The binder covers a helical surface of a SiaC family regulatory phosphoprotein domain-containing protein from Bacteroidota, where exposed valine, isoleucine and leucine side chains lie beside several acidic ones. The binder is a nanobody of 114 residues. Every structure and every effect on binding described here is predicted by computation rather than measured.

Target sequence: MSKFLLLESKNSPRICFDPNNNDFEISGRSFPENAERFYEGALDWINNYTAESDSKIEVNFMLQYVSSSSVICVLQILKAFEDLKGRGGDVSIHWKHQSDDEDILATGEDLASLTNLDFEYSTF

Starting nanobody: QVQLVETGGGLVQPGGSLRLSCTASGFIDDTDVMTWYRQAPGKQRELVAVINSDGSFINYTDSVRGRFTISRDNTKNMVYLQMNSLKPEDTAVYYCNVFGRTSWGQGTQVTVSS

In silico complex, binder last:
């Protein structure tokens, strides 16, 4: 399946889903004017993706800021990866946060509590 | 800085109902996504329910789905948690907050016992 790539902009994160290089990342600042529209393509990509039987997918979130509307879309992204895990994918989440950003860490912990995905946390 | 106050807790028998209220006051910054959490004695705080600003997105933790209903009234800066079919394991201090914030109010105690 072709990779999905959105380049970072002033108010939107970079999104890369590249199964051939095992590169799954959402990074930057997320406060787009229409979060549902922005994340729609990423959601569609995940929903159509079929994981190979031996692949391990680690989805890296490296967000410096996430608006409230974006956090709902990120939860939908996480639920889509949870569905992929239910279809036989081996999926885990690596939630990164700046060392002094307790709110981004807490956001990751809250999102994790709404899914059955395994989360790892680290700083950047 | 928004101030959040939880009310409506109390003692109730199993199978009973309570309605919790969360009042927001002060200068509102980002209250678009509001949550209810609970913490039982000796346990970690857990998220219970989440609602966005216009109520178009609502989600619950599995242990309360079908029994609890989150709602909000933006004209009063209020968020509610209707708790039905209460069980002893729902006994906790309940807190409301903005999603992802790390500062907490006093909460409201809910006790379910026969």
């Amino acid at each position: 399946m072709s990779k999905f790539l959105l380049l970072e902009s002033k108010n939107s994160p970079r999104i890369c889903f590249d199964p051939n290089n095992n590169d799954f990342e959402i990074s930057g600042r997320s406060f787009p004017e229409n979060a549902e529209r922005f994340y729609e393509g990423a959601l569609d990509w995940i929903n159509n993706y079929t994981a190979e039987s031996d692949s391990k997918i680690e989805v890296n979130f490296m967000l410096q800021y996430v608006s409230s509307s974006s956090v709902i879309c990120v939860l939908q992204i996480l639920k889509a990866f949870e569905d992929l895990k239910g279809r036989g994918g081996d999926v885990s989440i690596h939630w990164k946060h700046q060392s002094d950003d307790e709110d981004i860490l807490a956001t990751g912990e809250d999102l994790a509590s709404l899914t059955n995905l395994d989360f790892e946390y680290s700083t950047f | 800085q928004v101030q959040l106050v939880e009310t409506g807790g109390g003692l109730v028998q199993p199978g009973g109902s309570l309605r919790l209220s969360c009042t927001a006051s002060g200068f509102i910054d980002d209250t678009d996504v509001m949550t209810w959490y609970r913490q039982a004695p000796g346990k970690q705080r857990e998220l219970v329910a989440v609602i966005n600003s216009d109520g178009s997105f609502i989600n619950y933790t599995d242990s309360v789905r079908g029994r609890f209903t989150i709602s909000r009234d933006n004209t009063k800066n209020m968020v509610y948690l209707q708790m039905n079919s209460l069980k002893p394991e729902d006994t906790a201090v309940y807190y409301c907050n903005v999603f992802g914030r790390t500062s907490w109010g006093q909460g409201t105690q809910v006790t379910v016992s026969s």

Residues are numbered sequentially along each chain, without an antibody numbering scheme. At the start, the binder's Val33 in CDR1 lies against the target's Ser68 and Ile72, and Phe57 in CDR2 against Ile72 and Leu75. From the framework, Tyr37 hydrogen-bonds to the target's Asp110, while Leu47 rests on Asp110 and Leu114. In CDR3, Phe99 meets the target's Val71, Thr107, Asp110 and Leu111, the Gly100 backbone hydrogen-bonds to Asp110, and Thr102 touches Glu102. All substitutions are in the binder, and each mutant is built from the best design so far and compared with it.

The first mutant combines Gly55 to Phe in CDR2 with Thr102 to Ser in CDR3, and it ranks higher than the start. Position 55 makes no lasting target contact with either residue. Ser102 still touches the target's Glu102 and adds side-chain and backbone hydrogen bonds to Asp103, while the binder's Phe99 loses Thr107. Shedding threonine's methyl group may let the hydroxyl approach the carboxylate, although the pairing leaves the credit uncertain. Both substitutions are carried forward.

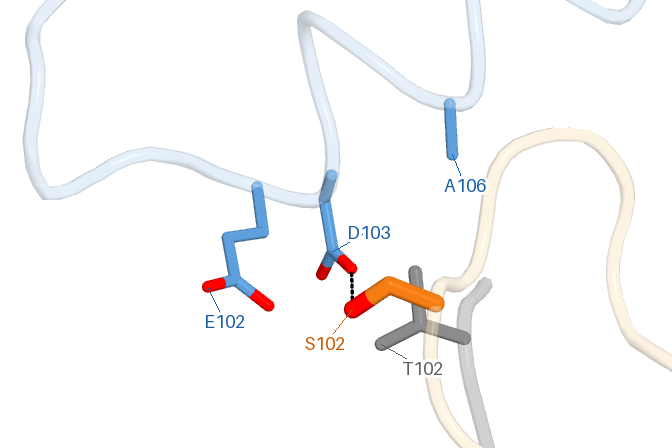
Thr102 to Ser near the target's Glu102, Asp103 and Ala106, with the old side chain in gray, the new one in orange and target residues in blue. Each close-up shows one of several predicted models, with close polar atoms joined by dashes; the text goes by what most predictions agree on, which may be fewer bonds.

Phe99 to Tyr in CDR3 is far inferior by the score. The phenylalanine sits among the target's Val71, Asp110, Leu111 and Leu114, whereas the tyrosine mutant cannot be placed reliably on the target. This largely nonpolar site probably lacks the room or the hydrogen-bond partner for an added hydroxyl.

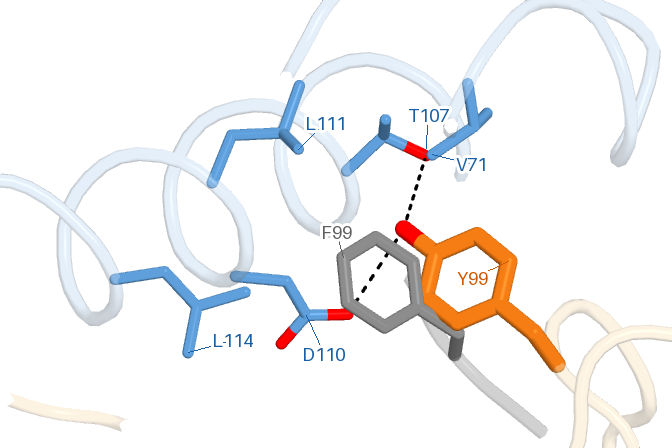
Phe99 to Tyr among the target's Val71, Thr107, Asp110, Leu111 and Leu114.

With Asn59 to Gly in CDR2 and Ser102 to Gly in CDR3, the design ranks far lower. Asn59 only grazes the target's Leu114, and glycine gives up even that. Gly102 loses the contact with Glu102 and the hydrogen bonds to Asp103, which it now just brushes. Those bonds seem the greater loss, though either glycine could also loosen the backbone.

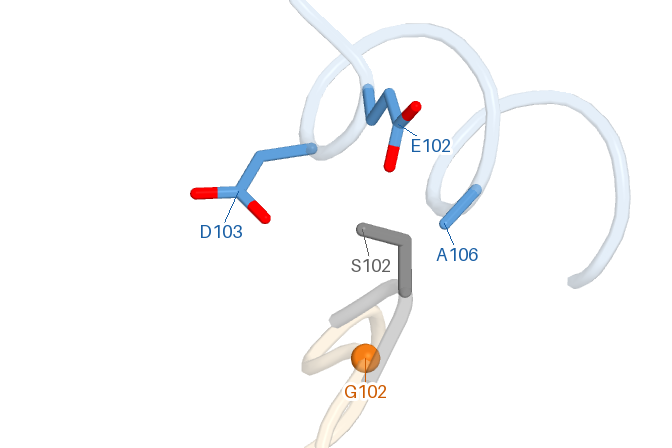
Ser102 to Gly beside the target's Glu102, Asp103 and Ala106.

Arg101 to Trp, also in CDR3, ranks lower. Both side chains only skim the target's Asp103 and Ala106, so the contacts do not explain the drop. One possibility is that arginine's positive charge suits this acidic neighborhood even without a steady salt bridge.

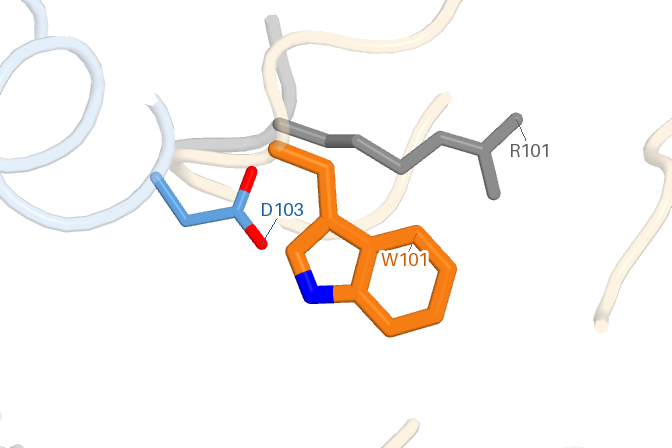
Arg101 to Trp near the target's Asp103.

The pairing of Asp32 to Ala in CDR1 and Ser102 to Asp in CDR3 is far inferior by the score. Before the change, Asp32 rests on the target's Ser68 and Ser102 engages Glu102 and Asp103; afterward, no dependable binding geometry emerges. A new carboxylate would be expected to repel those acidic residues, but shortening Asp32 may contribute too.

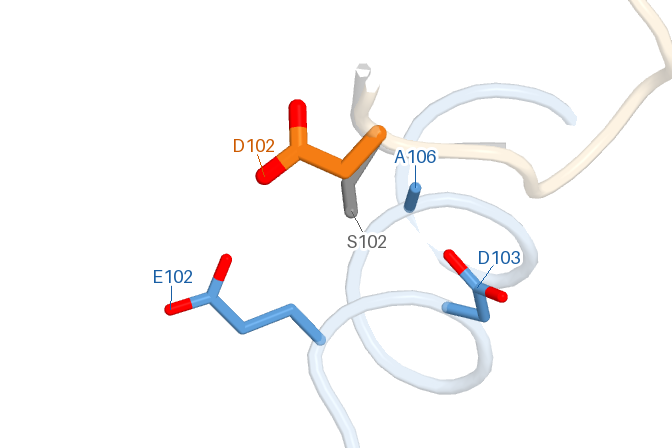
Ser102 to Asp by the target's Glu102, Asp103 and Ala106, with the mutant laid onto the earlier design's pose.

A mutant carrying Phe57 to Leu in CDR2 and Gly100 to Lys in CDR3 ranks lower. The smaller Leu57 keeps the target's Leu75 but loses Ile72. Lys100 trades glycine's backbone bond to Asp110 for a hydrogen bond to the Val66 backbone and contact with Ser68. The binder shifts, and its Arg101 gains a salt bridge to Asp110, but Phe99 leaves Leu114 and Ser102 loses both Glu102 and its backbone bond to Asp103. The new contacts apparently fail to repay the old ones.

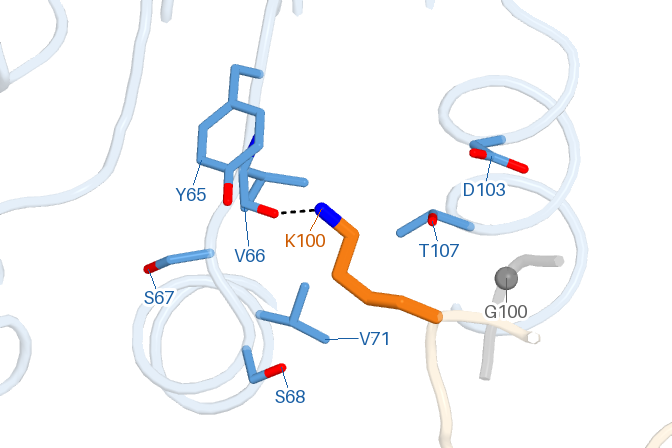
Gly100 to Lys with the target's Tyr65, Val66, Ser67, Ser68, Val71, Asp103 and Thr107.

On its own, Gly100 to His is inferior by the score. The backbone bond to the target's Asp110 disappears, and the ring makes only glancing contact with Val66, Ser67, Ser68, Asp103 and Thr107. Again the binder moves, parting its Phe99 from the target's Leu114 and its Ser102 from Glu102. A side chain here seems to disturb how CDR3 sits against the helices.

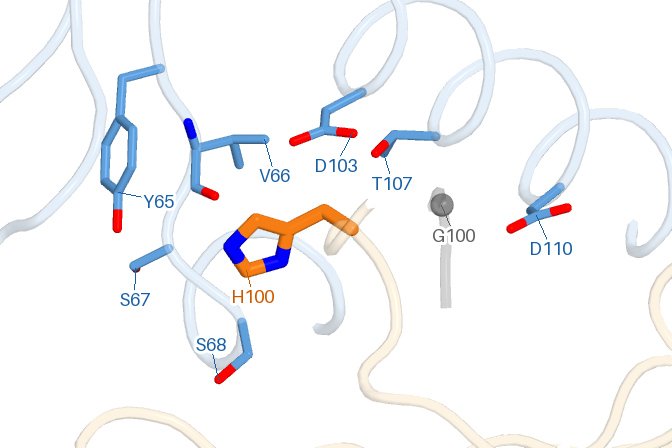
Gly100 to His amid the target's Tyr65, Val66, Ser67, Ser68, Asp103, Thr107 and Asp110.

Gly100 to Asp together with Ser102 to Tyr ranks far lower. Neither new CDR3 residue holds on to the target, so their predecessors' hydrogen bonds to Asp110 and Asp103 are gone. In the shifted complex, the binder's Phe57 reaches Gln76 and Arg101 forms a salt bridge with Asp110, but Asn52 loses Ile72 and Phe99 loses Leu111 and Leu114. Charge repulsion at position 100 and bulk at 102 are both plausible causes.

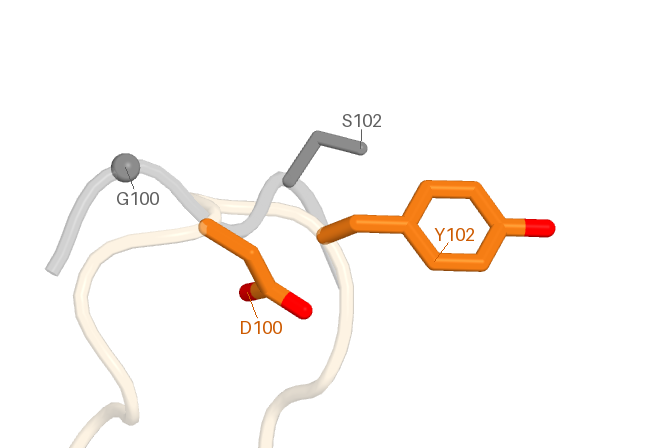
Gly100 to Asp and Ser102 to Tyr, with the old binder laid onto the new pose and no target residue close enough to be drawn.

Combining Phe99 to Gly and Arg101 to Asp in CDR3 gives a design far inferior by the score. Its position on the target is too uncertain to assign contacts. Glycine removes the ring that lay against the target's Val71, Asp110, Leu111 and Leu114, while aspartate reverses the charge near Asp103. Either could account for the result.

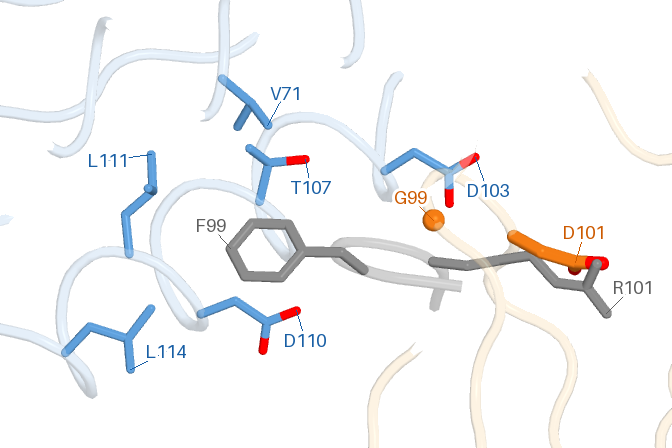
Phe99 to Gly and Arg101 to Asp, laid onto the earlier design's pose, with the target's Val71, Asp103, Thr107, Asp110, Leu111 and Leu114.

Gly100 to Ser ranks lower. Serine replaces the backbone bond to the target's Asp110 with one from its side chain and lies against Ala106 and Thr107, and the binder's Phe99 regains Thr107. Yet Phe99 loses Leu114 and Ser102 loses Glu102, just as with lysine and histidine. Even a small side chain appears to cost its neighbors their fit, perhaps because the loop needs glycine's close approach or backbone freedom.

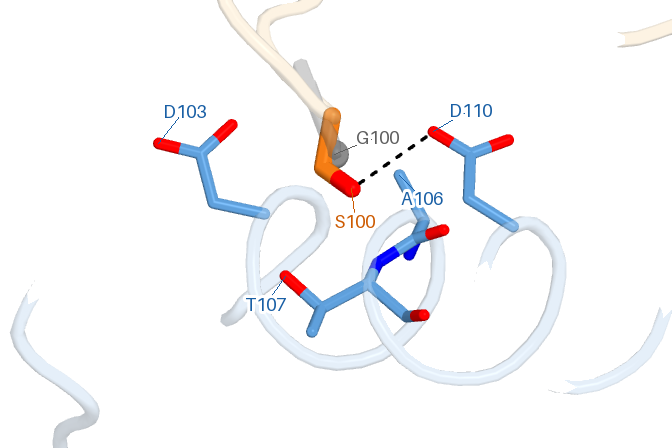
Gly100 to Ser next to the target's Asp103, Ala106, Thr107 and Asp110.

The mutant with Phe57 to Tyr in CDR2 and Arg101 to Tyr in CDR3 is inferior by the score. Tyr57 covers the target's Ile72 and Leu75 as phenylalanine does. Tyr101 brushes Asp103 but no longer Ala106, and the binder's Asn52 slips off Ile72. These modest changes explain little, though losing arginine's charge would be consistent with the tryptophan result.

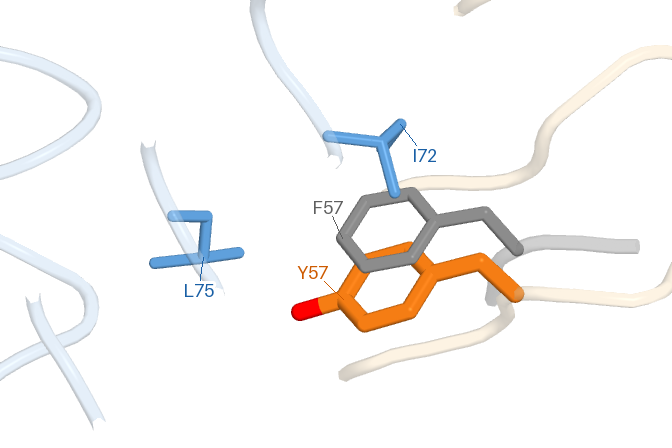
Phe57 to Tyr against the target's Ile72 and Leu75.

Val33 to Ile in CDR1 ranks far higher. In the best design so far, valine only just reaches the target's Ser68, whereas isoleucine settles against Ser68, Val71 and Ile72. Its extra carbon probably fills a gap over this nonpolar stretch of helix while preserving valine's branched shape. The gain belongs to this single substitution, and Ile33 is carried forward.

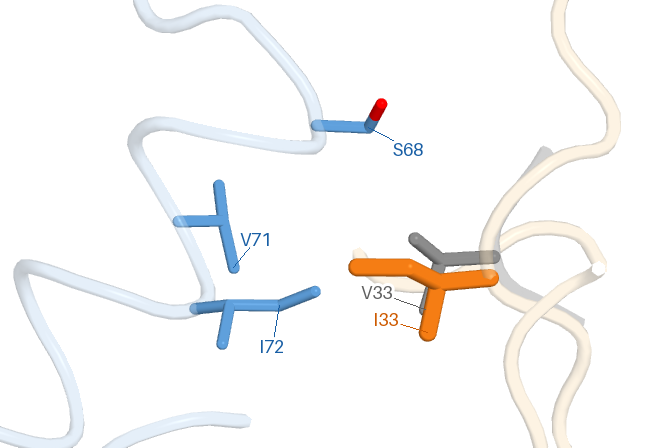
Val33 to Ile with the target's Ser68, Val71 and Ile72.

Phe99 to Ile plus Gly100 to Met in CDR3 is far inferior by the score. No trustworthy complex replaces the one in which the ring meets the target's Val71, Leu111 and Leu114 and the glycine backbone bonds to Asp110. Isoleucine is nonpolar but may lack the ring's reach and flat shape. Since side chains at position 100 are already costly alone, the blame cannot be divided.

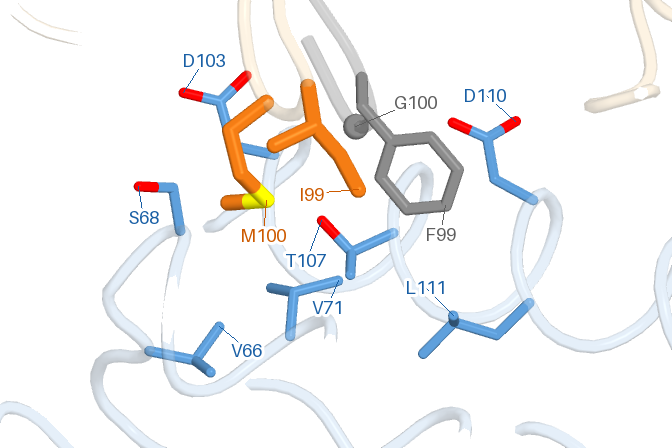
Phe99 to Ile and Gly100 to Met with the target's Val66, Ser68, Val71, Asp103, Thr107, Asp110 and Leu111.

When Asn52 to Tyr in CDR2 accompanies Arg101 to His in CDR3, the mutant ranks far lower. Asn52 lightly touches the target's Ile72, while tyrosine grazes Ser68 and Ser69 instead. His101 skims Asp103 and Ala106 much as arginine does. Such faint contacts leave the size of the drop unexplained; a poorly accommodated ring at 52 and the loss of a full positive charge at 101 are both candidates.

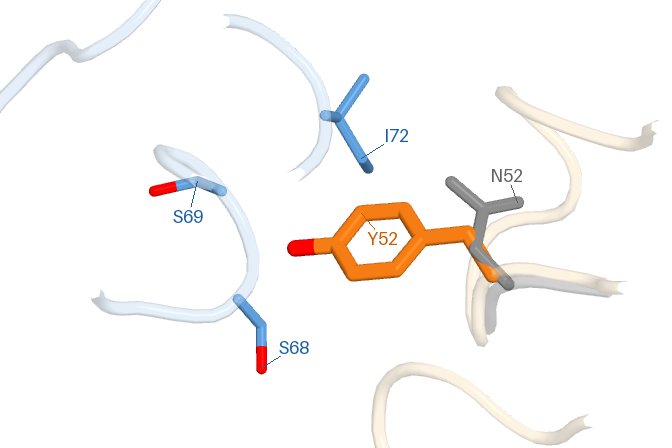
Asn52 to Tyr near the target's Ser68, Ser69 and Ile72.

Asn52 to Ser and Ser56 to Asp, both in CDR2, are together inferior by the score. The shorter Ser52 gives up the light touch on the target's Ile72, and position 56 has no stable contact before or after. The lost touch or the added negative charge facing an acidic target may matter, but the contacts offer little evidence.

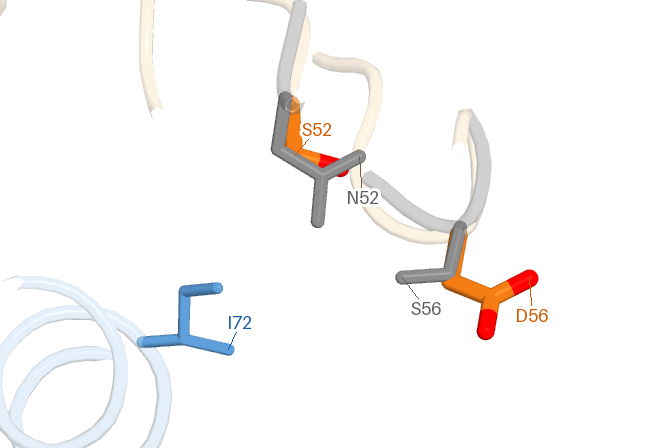
Asn52 to Ser and Ser56 to Asp, with the target's Ile72.

Ile28 to Thr in CDR1 with Asn59 to Phe in CDR2 ranks higher. Position 28 makes no steady target contact in either form. Asn59 by now rests on the target's Leu114, and Phe59 does the same with a broader, nonpolar face that should suit leucine better. That is a reasonable explanation, although neither substitution is tested alone. Both are kept.

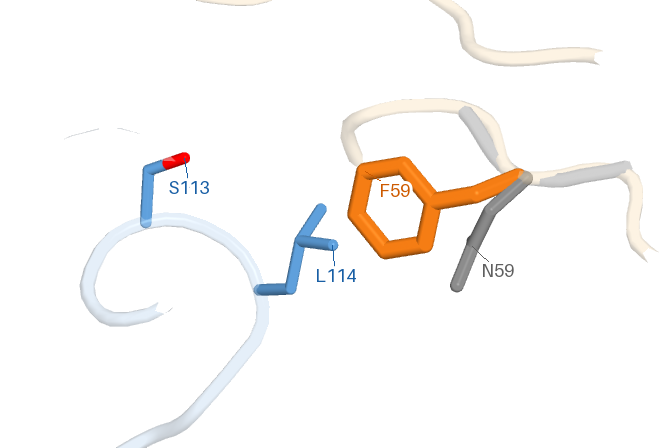
Asn59 to Phe beside the target's Ser113 and Leu114.

This mutant is the best design overall. It carries Thr28, Ile33, Phe55, Phe59 and Ser102, ranks far higher than the start, and has a confidently predicted interface.

Final nanobody: QVQLVETGGGLVQPGGSLRLSCTASGFTDDTDIMTWYRQAPGKQRELVAVINSDFSFIFYTDSVRGRFTISRDNTKNMVYLQMNSLKPEDTAVYYCNVFGRSSWGQGTQVTVSS

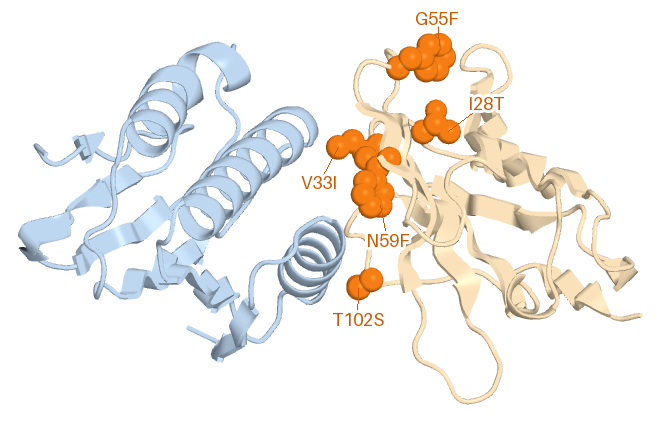
The whole final complex, with the target in pale blue, the binder in pale orange and side chains that differ from the start as orange spheres.

For this target, the predictions favor close nonpolar cover of the helices. The binder's Phe99 lies against the target's Val71, Leu111 and Leu114, and every mutant replacing it ranks far lower, even the one that only adds a hydroxyl. Isoleucine at binder position 33, over Ser68, Val71 and Ile72, is the clearest single gain. With less direct evidence, phenylalanine is favored at 57 over Leu75 and at 59 over Leu114, which the framework's Leu47 also covers. Binder positions 28 and 55 have no demonstrated role.

On the polar side, the predictions favor small, well-placed hydrogen-bond donors: Gly100, whose backbone joins Tyr37 in bonding to the target's Asp110, and Ser102, which bonds to Asp103. The binder's Asp32, bonded to Ser68, and Asn52, against Ile72, are changed only in pairs but look worth keeping, as does Arg101 despite its slight contact. The changes to avoid are a side chain at position 100, a ring in place of Arg101 and, judging from paired substitutions, bulk at 102 or new negative charge in CDR3.